# Shaping a nanobody against a UspA domain

A tyrosine carried on a helix stands beside a patch of leucines and a proline on the target, a UspA domain-containing protein. The binder is a nanobody that covers this site with its three CDR loops and part of its framework. All structures and binding outcomes here are predictions, with no measurements behind them.

Target sequence: MKILLAVDGSEYTRKMLDYVAAQRALFDNSHEYTVFNAQTPLPNHAASVVGSQATQDYYREEAQKVLEPAVAALSSRGLRASGTWKAGSAGETIGDFADQNGYDLVIMGSHGHGALGRLVMGSVANRVLAHSKVPVLLVR

Starting nanobody: QVQLQESGGGLVQAGGSLRLSCAASGNTSSILLIGWYRQAPGKEREFVAGIVGGRIVYADSVKGRFTISRDNAKNTVYLQMNSLKPEDTAVYYCAALLAVLAPVYWGQGTQVTVSS

Numbering runs sequentially along each chain and follows no antibody scheme. Each round makes one or more replacements in the parent sequence, meaning the best binder so far.

## The loops near the target's Tyr19 and Pro135

Does Ala102Leu reduce the binder's affinity for the target?

Yes, predicted affinity decreases. Ala102, in CDR3, makes a hydrogen bond from its backbone to the target's Tyr19, while the leucine variant cannot be placed reliably. The loop in this parent sequence may struggle to fit a larger side chain there. Alanine stays.

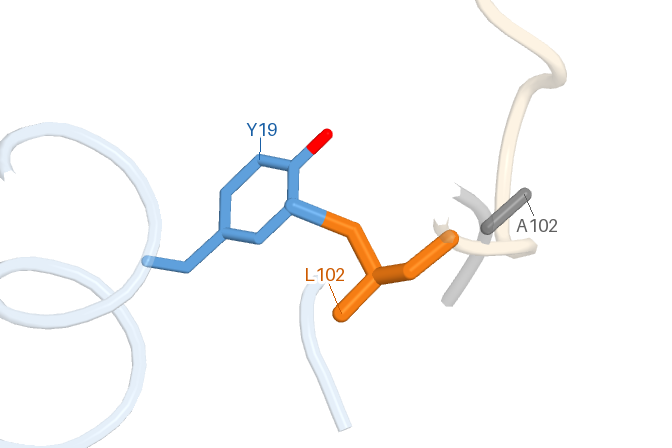
Ala102Leu beside the target's Tyr19, with the old side chain in gray, the new one in orange and the target residue in blue. Here and below, any dashes link polar atoms that lie close in one sampled model; a bond that most other predictions lack is treated as absent in the text.

Is there any binding penalty from Gly53Phe with Ala102Trp?

Yes, a large predicted penalty. Gly53, in CDR2, only grazes the target's Pro135, and Ala102 bonds to its Tyr19. With aromatic rings at both positions, no dependable complex emerges. Crowding is plausible, but neither replacement can be blamed alone, and both are dropped.

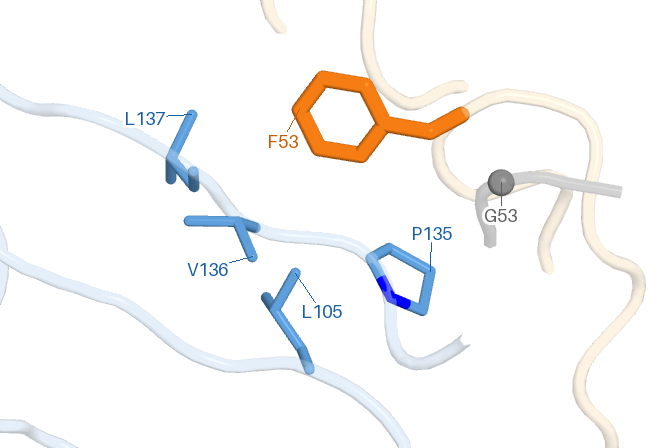
Gly53Phe with the target's Leu105, Pro135, Val136 and Leu137.

## The outskirts of CDR1 and CDR2

Would the Ser30Gly variant bind the target less well than the parent sequence?

No, it is expected to bind about as well. The binder's position 30, in CDR1, has no lasting contact with the target as either residue. Elsewhere, Ala102 gains contact with the target's Leu137, and Ala99 loses a backbone hydrogen bond to the target's Leu138. Serine is retained.

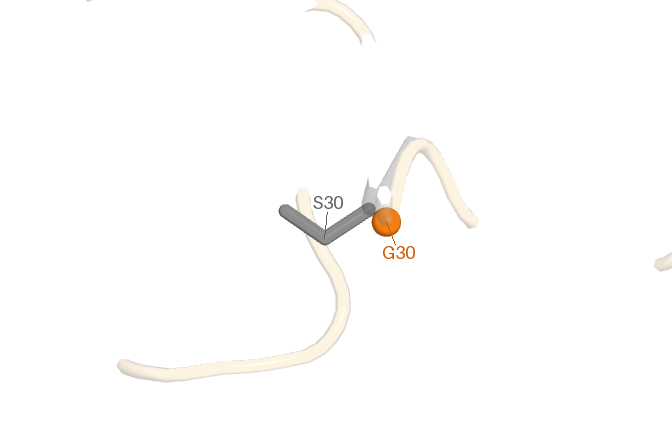
Ser30Gly, with no target residue near enough to draw.

Does Gly54Val help or hurt?

It helps, according to the prediction, and Val54 joins the parent sequence. Neither residue at this CDR2 position touches the target consistently. Ala102 gains contact with the target's Leu137, but Phe47 leaves the target's Met1, and Arg55 and Ala99 lose hydrogen bonds to the target backbone at Tyr103 and Leu138. These contacts do not explain the gain. Valine may restrain a loop that glycine leaves flexible.

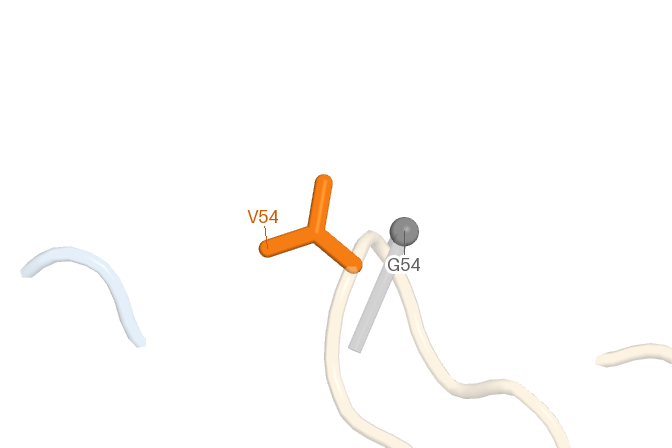
Gly54Val, with no target residue within drawing range.

## Along CDR3

With Val54 in place, does Ala102Leu raise, lower or preserve binding?

It lowers predicted binding sharply and is discarded. In this parent sequence, Ala102 rests against the target's Tyr19 and Leu137 as well as making its backbone hydrogen bond. The leucine variant has no convincing binding position, which suggests that this arrangement of the loop leaves little spare room.

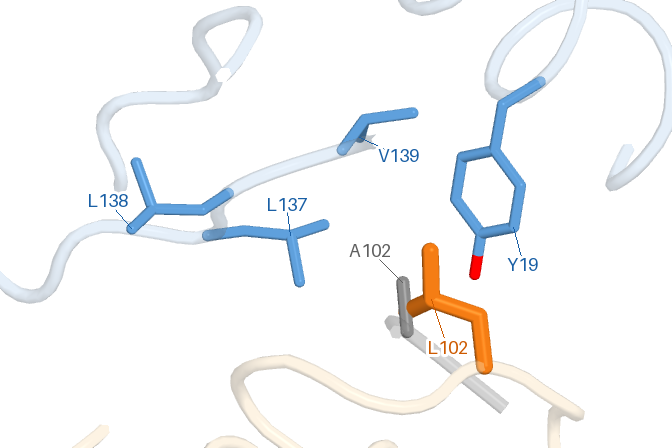
Ala102Leu among the target's Tyr19, Leu137, Leu138 and Val139.

Would ordering Ala95Glu give me a better binder than I have now?

No, the prediction is a much worse binder. Ala95, at the base of CDR3, lightly brushes the target's Leu26, and the glutamate variant cannot be positioned with confidence. A longer, charged side chain probably suits this hydrophobic neighbor poorly, since burying a charge without a partner is costly. Ala95 remains.

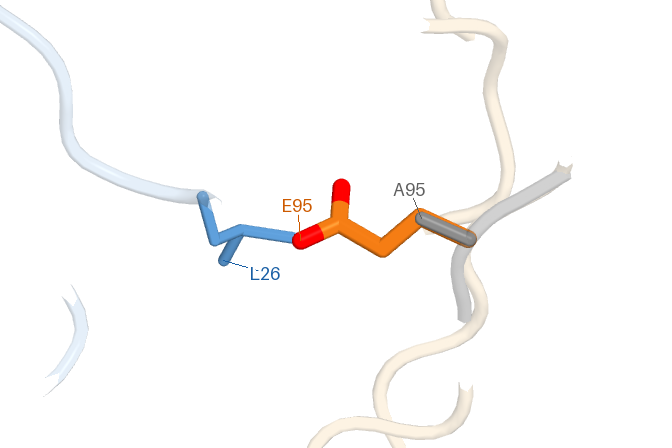
Ala95Glu near the target's Leu26, with the variant laid onto the earlier design's pose.

## The patch around the target's Leu137

Do Leu32Asn and Arg55Tyr reduce the binder's affinity?

Yes, computed affinity falls steeply, and neither is kept. Leu32, in CDR1, lies against the target's Leu105, Pro135 and Leu137, while Arg55, in CDR2, touches the target's Asp104. The variant yields no trustworthy complex. Asparagine brings a polar amide to a greasy patch, and tyrosine removes a positive charge beside an acid, so either could be responsible.

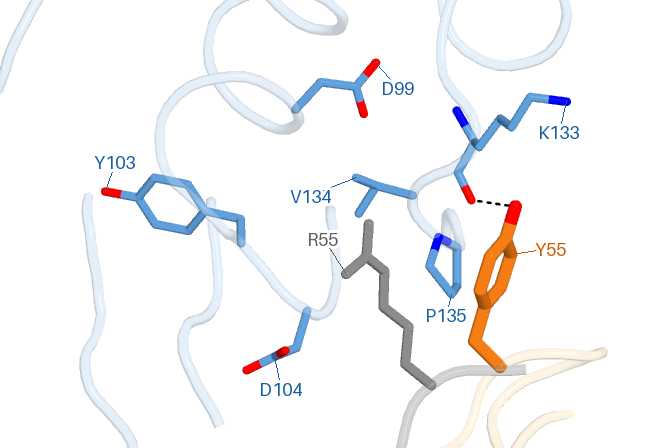
Arg55Tyr with the target's Asp99, Tyr103, Asp104, Lys133, Val134 and Pro135.

Any binding penalty from Leu32Phe with Leu101Arg?

None; it is a large predicted bonus, and both enter the parent sequence. Phe32 keeps the target's Leu105, Pro135 and Leu137 as partners and also reaches Val136. In CDR3, Leu101 lies against the target's Arg140, so arginine there brings like charges together, which is normally unfavorable. The broad phenyl ring is therefore the likelier source of the gain, though this round does not separate the two.

Other contacts shift too. Phe47 regains the target's Met1 and Arg55 its bond to the target's Tyr103, while Val52 and Ala102 let go of the target's Leu105 and Leu137, respectively.

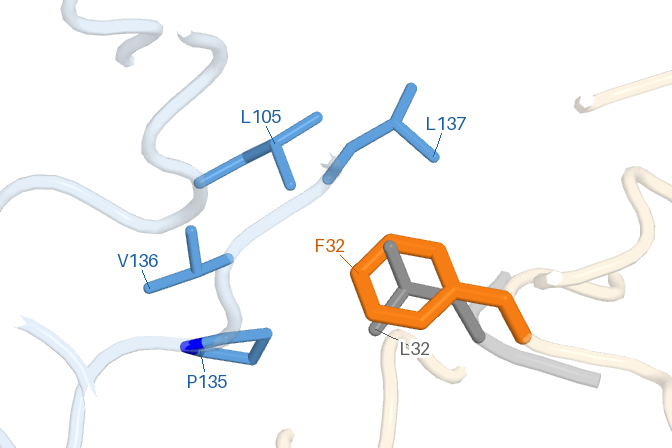
Leu32Phe against the target's Leu105, Pro135, Val136 and Leu137.

Would a variant with Phe32Trp and Leu97Phe bind less well than the parent sequence?

Yes, it is expected to bind far less well. Phe32 already spans its patch, and Leu97, in CDR3, nestles among the target's Leu26, Phe27 and Leu137. Enlarging both leaves the binder's placement uncertain. Since both border the target's Leu137, the new rings may compete for space, or one may simply be too large. The pair is set aside.

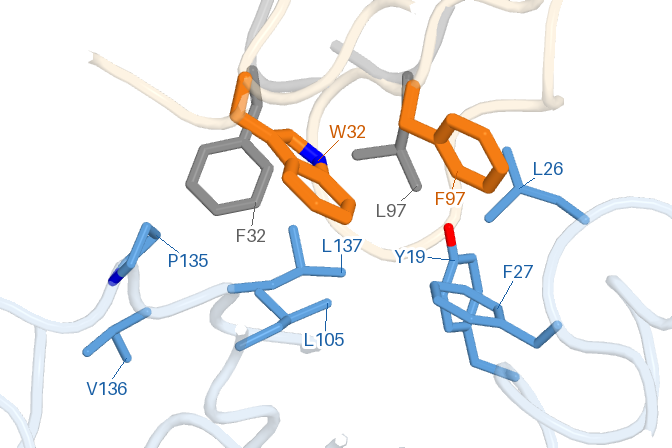
Phe32Trp and Leu97Phe laid onto the earlier design's pose, with the target's Tyr19, Leu26, Phe27, Leu105, Pro135, Val136 and Leu137.

## The CDR2 and CDR3 flanks

Do Gly53Ala, Ile56Pro and Ala102Leu together help or hurt?

They help predicted binding, and all three are carried forward. In CDR2, Ala53 adds a methyl group against the target's Pro135. Position 56 has no regular target partner before or after, though proline may stiffen the loop. Arg55 gives up its salt bridge to the target's Asp104 and moves its hydrogen bond from the backbone of the target's Tyr103 to that of Lys133.

Leu102 loses alanine's hold on the target's Tyr19 and finds no lasting substitute, while the binder's Val100 comes to lie against that tyrosine. Leucine hurts twice on its own, so it may be tolerated here because the loops sit differently. No single replacement can take the credit.

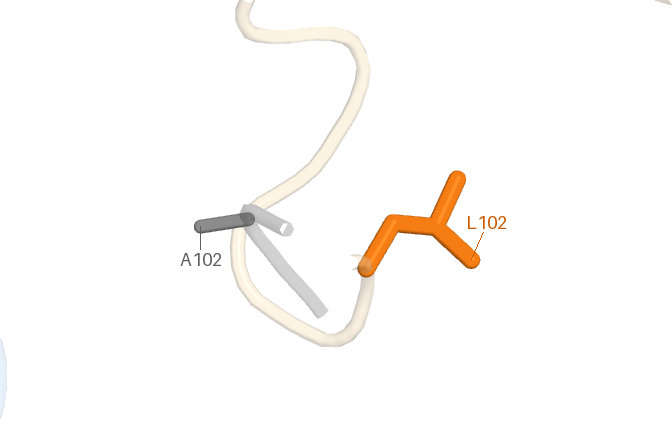
Ala102Leu with the old binder laid onto the new pose and no target residue close enough to draw.

Do Ala99Gly and Arg101Thr raise, lower or preserve binding?

They lower computed binding greatly and are not adopted. Neither CDR3 position engages the target steadily in the parent sequence. Gly99 just skims the target's Tyr19, Thr101 finds no regular partner, and Leu97 loses contact with the target's Leu26. Direct contacts explain little here, and a looser or reshaped loop may be the cause.

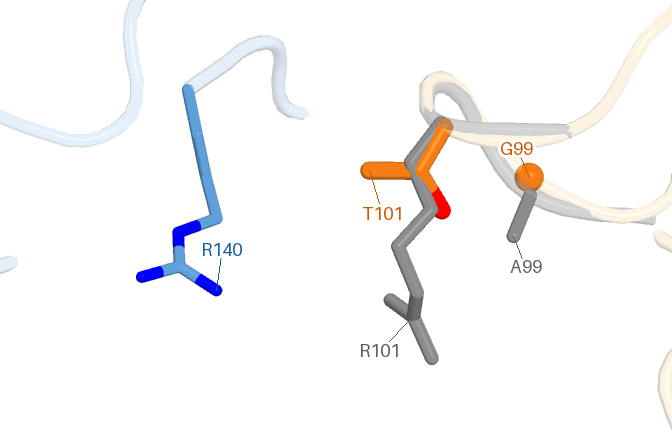
Ala99Gly and Arg101Thr with the target's Arg140.

## CDR1 and its neighboring loops

Would ordering Phe32Leu with Ala53Asp give me a better binder?

No, a far worse one is predicted. Leu32 retains the target's Leu137 but loses Leu105, Pro135 and Val136. Asp53 still meets the target's Pro135, now setting a charge beside a nonpolar ring, and Arg55 slips off that proline. A new contact between the binder's Leu33 and the target's Met1 apparently fails to compensate. The parent sequence stands.

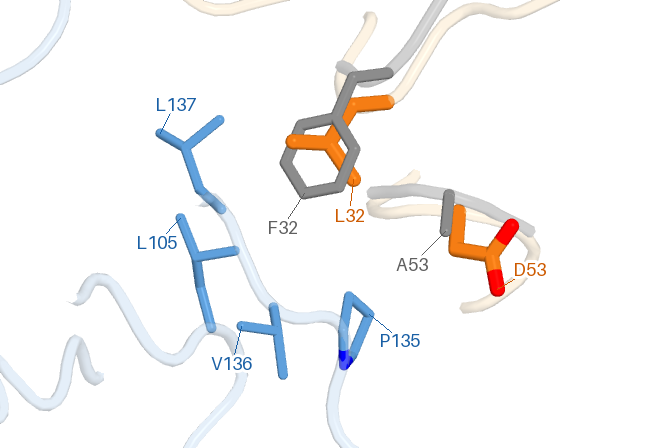
Phe32Leu and Ala53Asp with the target's Leu105, Pro135, Val136 and Leu137.

Do Phe32Leu, Arg55Lys and Val100Leu reduce affinity?

Yes, modelled affinity drops a long way, and none is kept. Leu32 has only a faint contact with the target's Leu137. Lys55 stays against the target's Pro135 but lacks arginine's hydrogen bond to Lys133. Leu100 keeps the target's Val139 while trading Tyr19 and Leu137 for Leu138 and Arg140. The binder's Leu97 also loses Leu137, so poorer coverage of that target leucine may contribute.

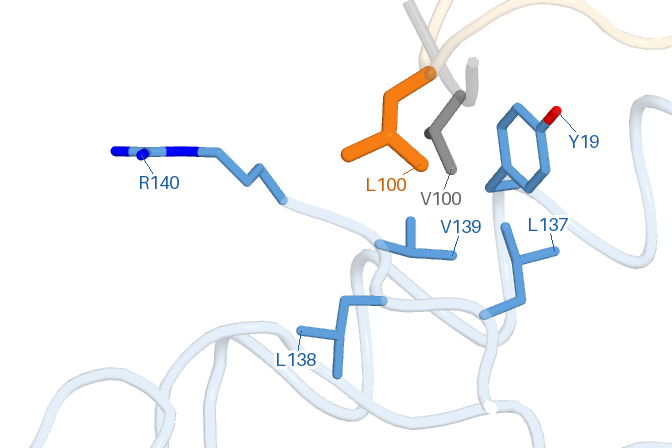
Val100Leu with the target's Tyr19, Leu137, Leu138, Val139 and Arg140.

Any binding penalty from Phe32Leu alone?

Yes, a heavy predicted penalty. Phenylalanine covers the target's Leu105, Pro135, Val136 and Leu137, whereas the leucine variant has no reliable placement. This round isolates position 32: in this parent sequence, being hydrophobic is not enough, and the ring's size and flat shape probably matter. Phe32 stays.

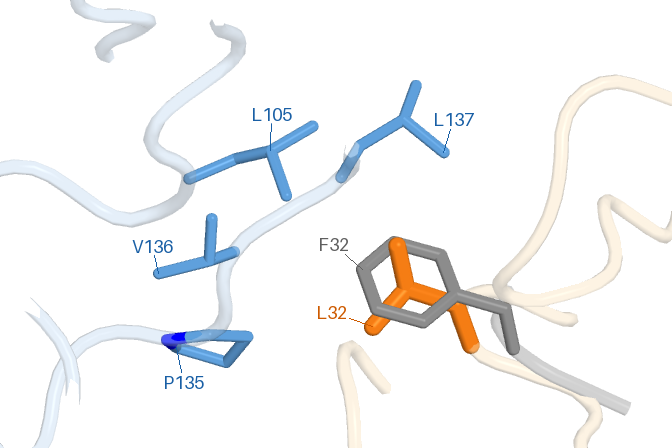
Phe32Leu beside the target's Leu105, Pro135, Val136 and Leu137.

Would a variant with Phe32Leu, Arg55Lys and Ala99Gly bind less well than the parent sequence?

Yes, it is predicted to bind much less well and is rejected. Leu32 hardly reaches the target's Leu137. Lys55 exchanges arginine's contacts with the target's Lys133 and Pro135 for a glancing touch on Asp104, and position 99 has no lasting partner either way. Losing phenylalanine could account for the result alone, so the effects of the other two remain unclear.

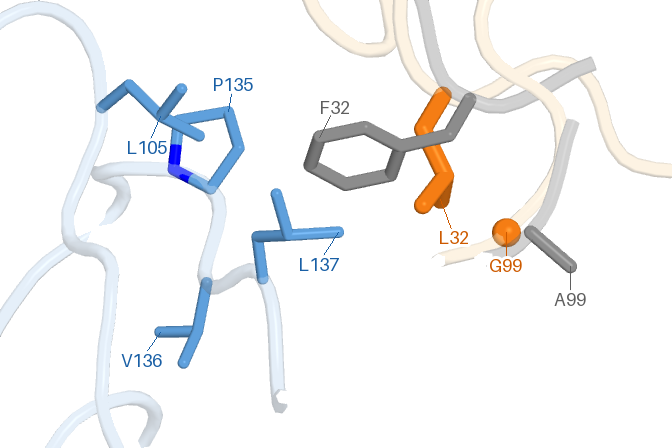
Phe32Leu and Ala99Gly with the target's Leu105, Pro135, Val136 and Leu137.

## The whole interface

The best design carries Leu32Phe, Gly53Ala, Gly54Val, Ile56Pro, Leu101Arg and Ala102Leu. It is predicted to bind far better than the starting nanobody, and its interface is modelled with confidence.

Final sequence: QVQLQESGGGLVQAGGSLRLSCAASGNTSSIFLIGWYRQAPGKEREFVAGIVAVRPVYADSVKGRFTISRDNAKNTVYLQMNSLKPEDTAVYYCAALLAVRLPVYWGQGTQVTVSS

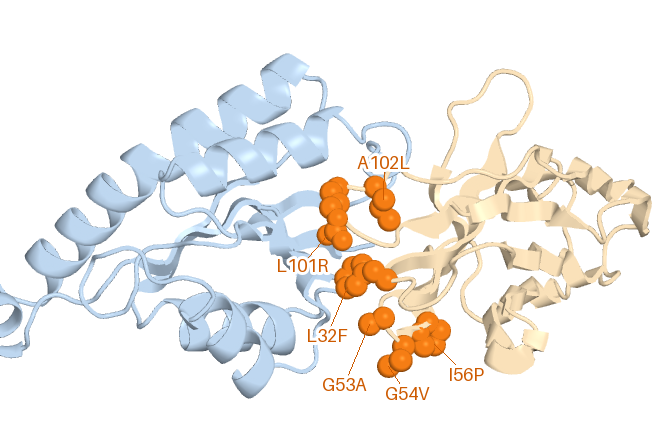
The whole final complex, with the target in pale blue, the binder in pale orange and the side chains that differ from the start as orange spheres.

What does this target want from a binder?

The predictions favor closely fitted hydrophobic side chains, above all phenylalanine at binder position 32, over the target's Leu105, Pro135, Val136 and Leu137. In CDR3, they favor a design with Leu97 bridging the target's Leu26 and Leu137, and Val100 meeting its Tyr19, Leu137 and Val139. In CDR2, the small nonpolar Val52 and Ala53 flank the target's Pro135, while Arg55 bonds to the target backbone at Lys133. Valine is favored over glycine at position 54 despite having no lasting contact.

Positions left untested complete the interface. The binder's aromatic Tyr37, Phe47 and Trp106, along with Val104, cover the target's Met1, Ala25, Leu26 and His31, and Val57 meets the target's Met1 and Asp104.

The predictions disfavor returning binder position 32 to leucine or placing glutamate at 95. Less certainly, because they are tested only in combinations, they disfavor asparagine or tryptophan at 32, bulk or charge at 53, replacing Arg55, phenylalanine at 97, glycine at 99, leucine at 100 and threonine at 101. Position 102 depends on its surroundings, with leucine tolerated only alongside Ala53 and Pro56.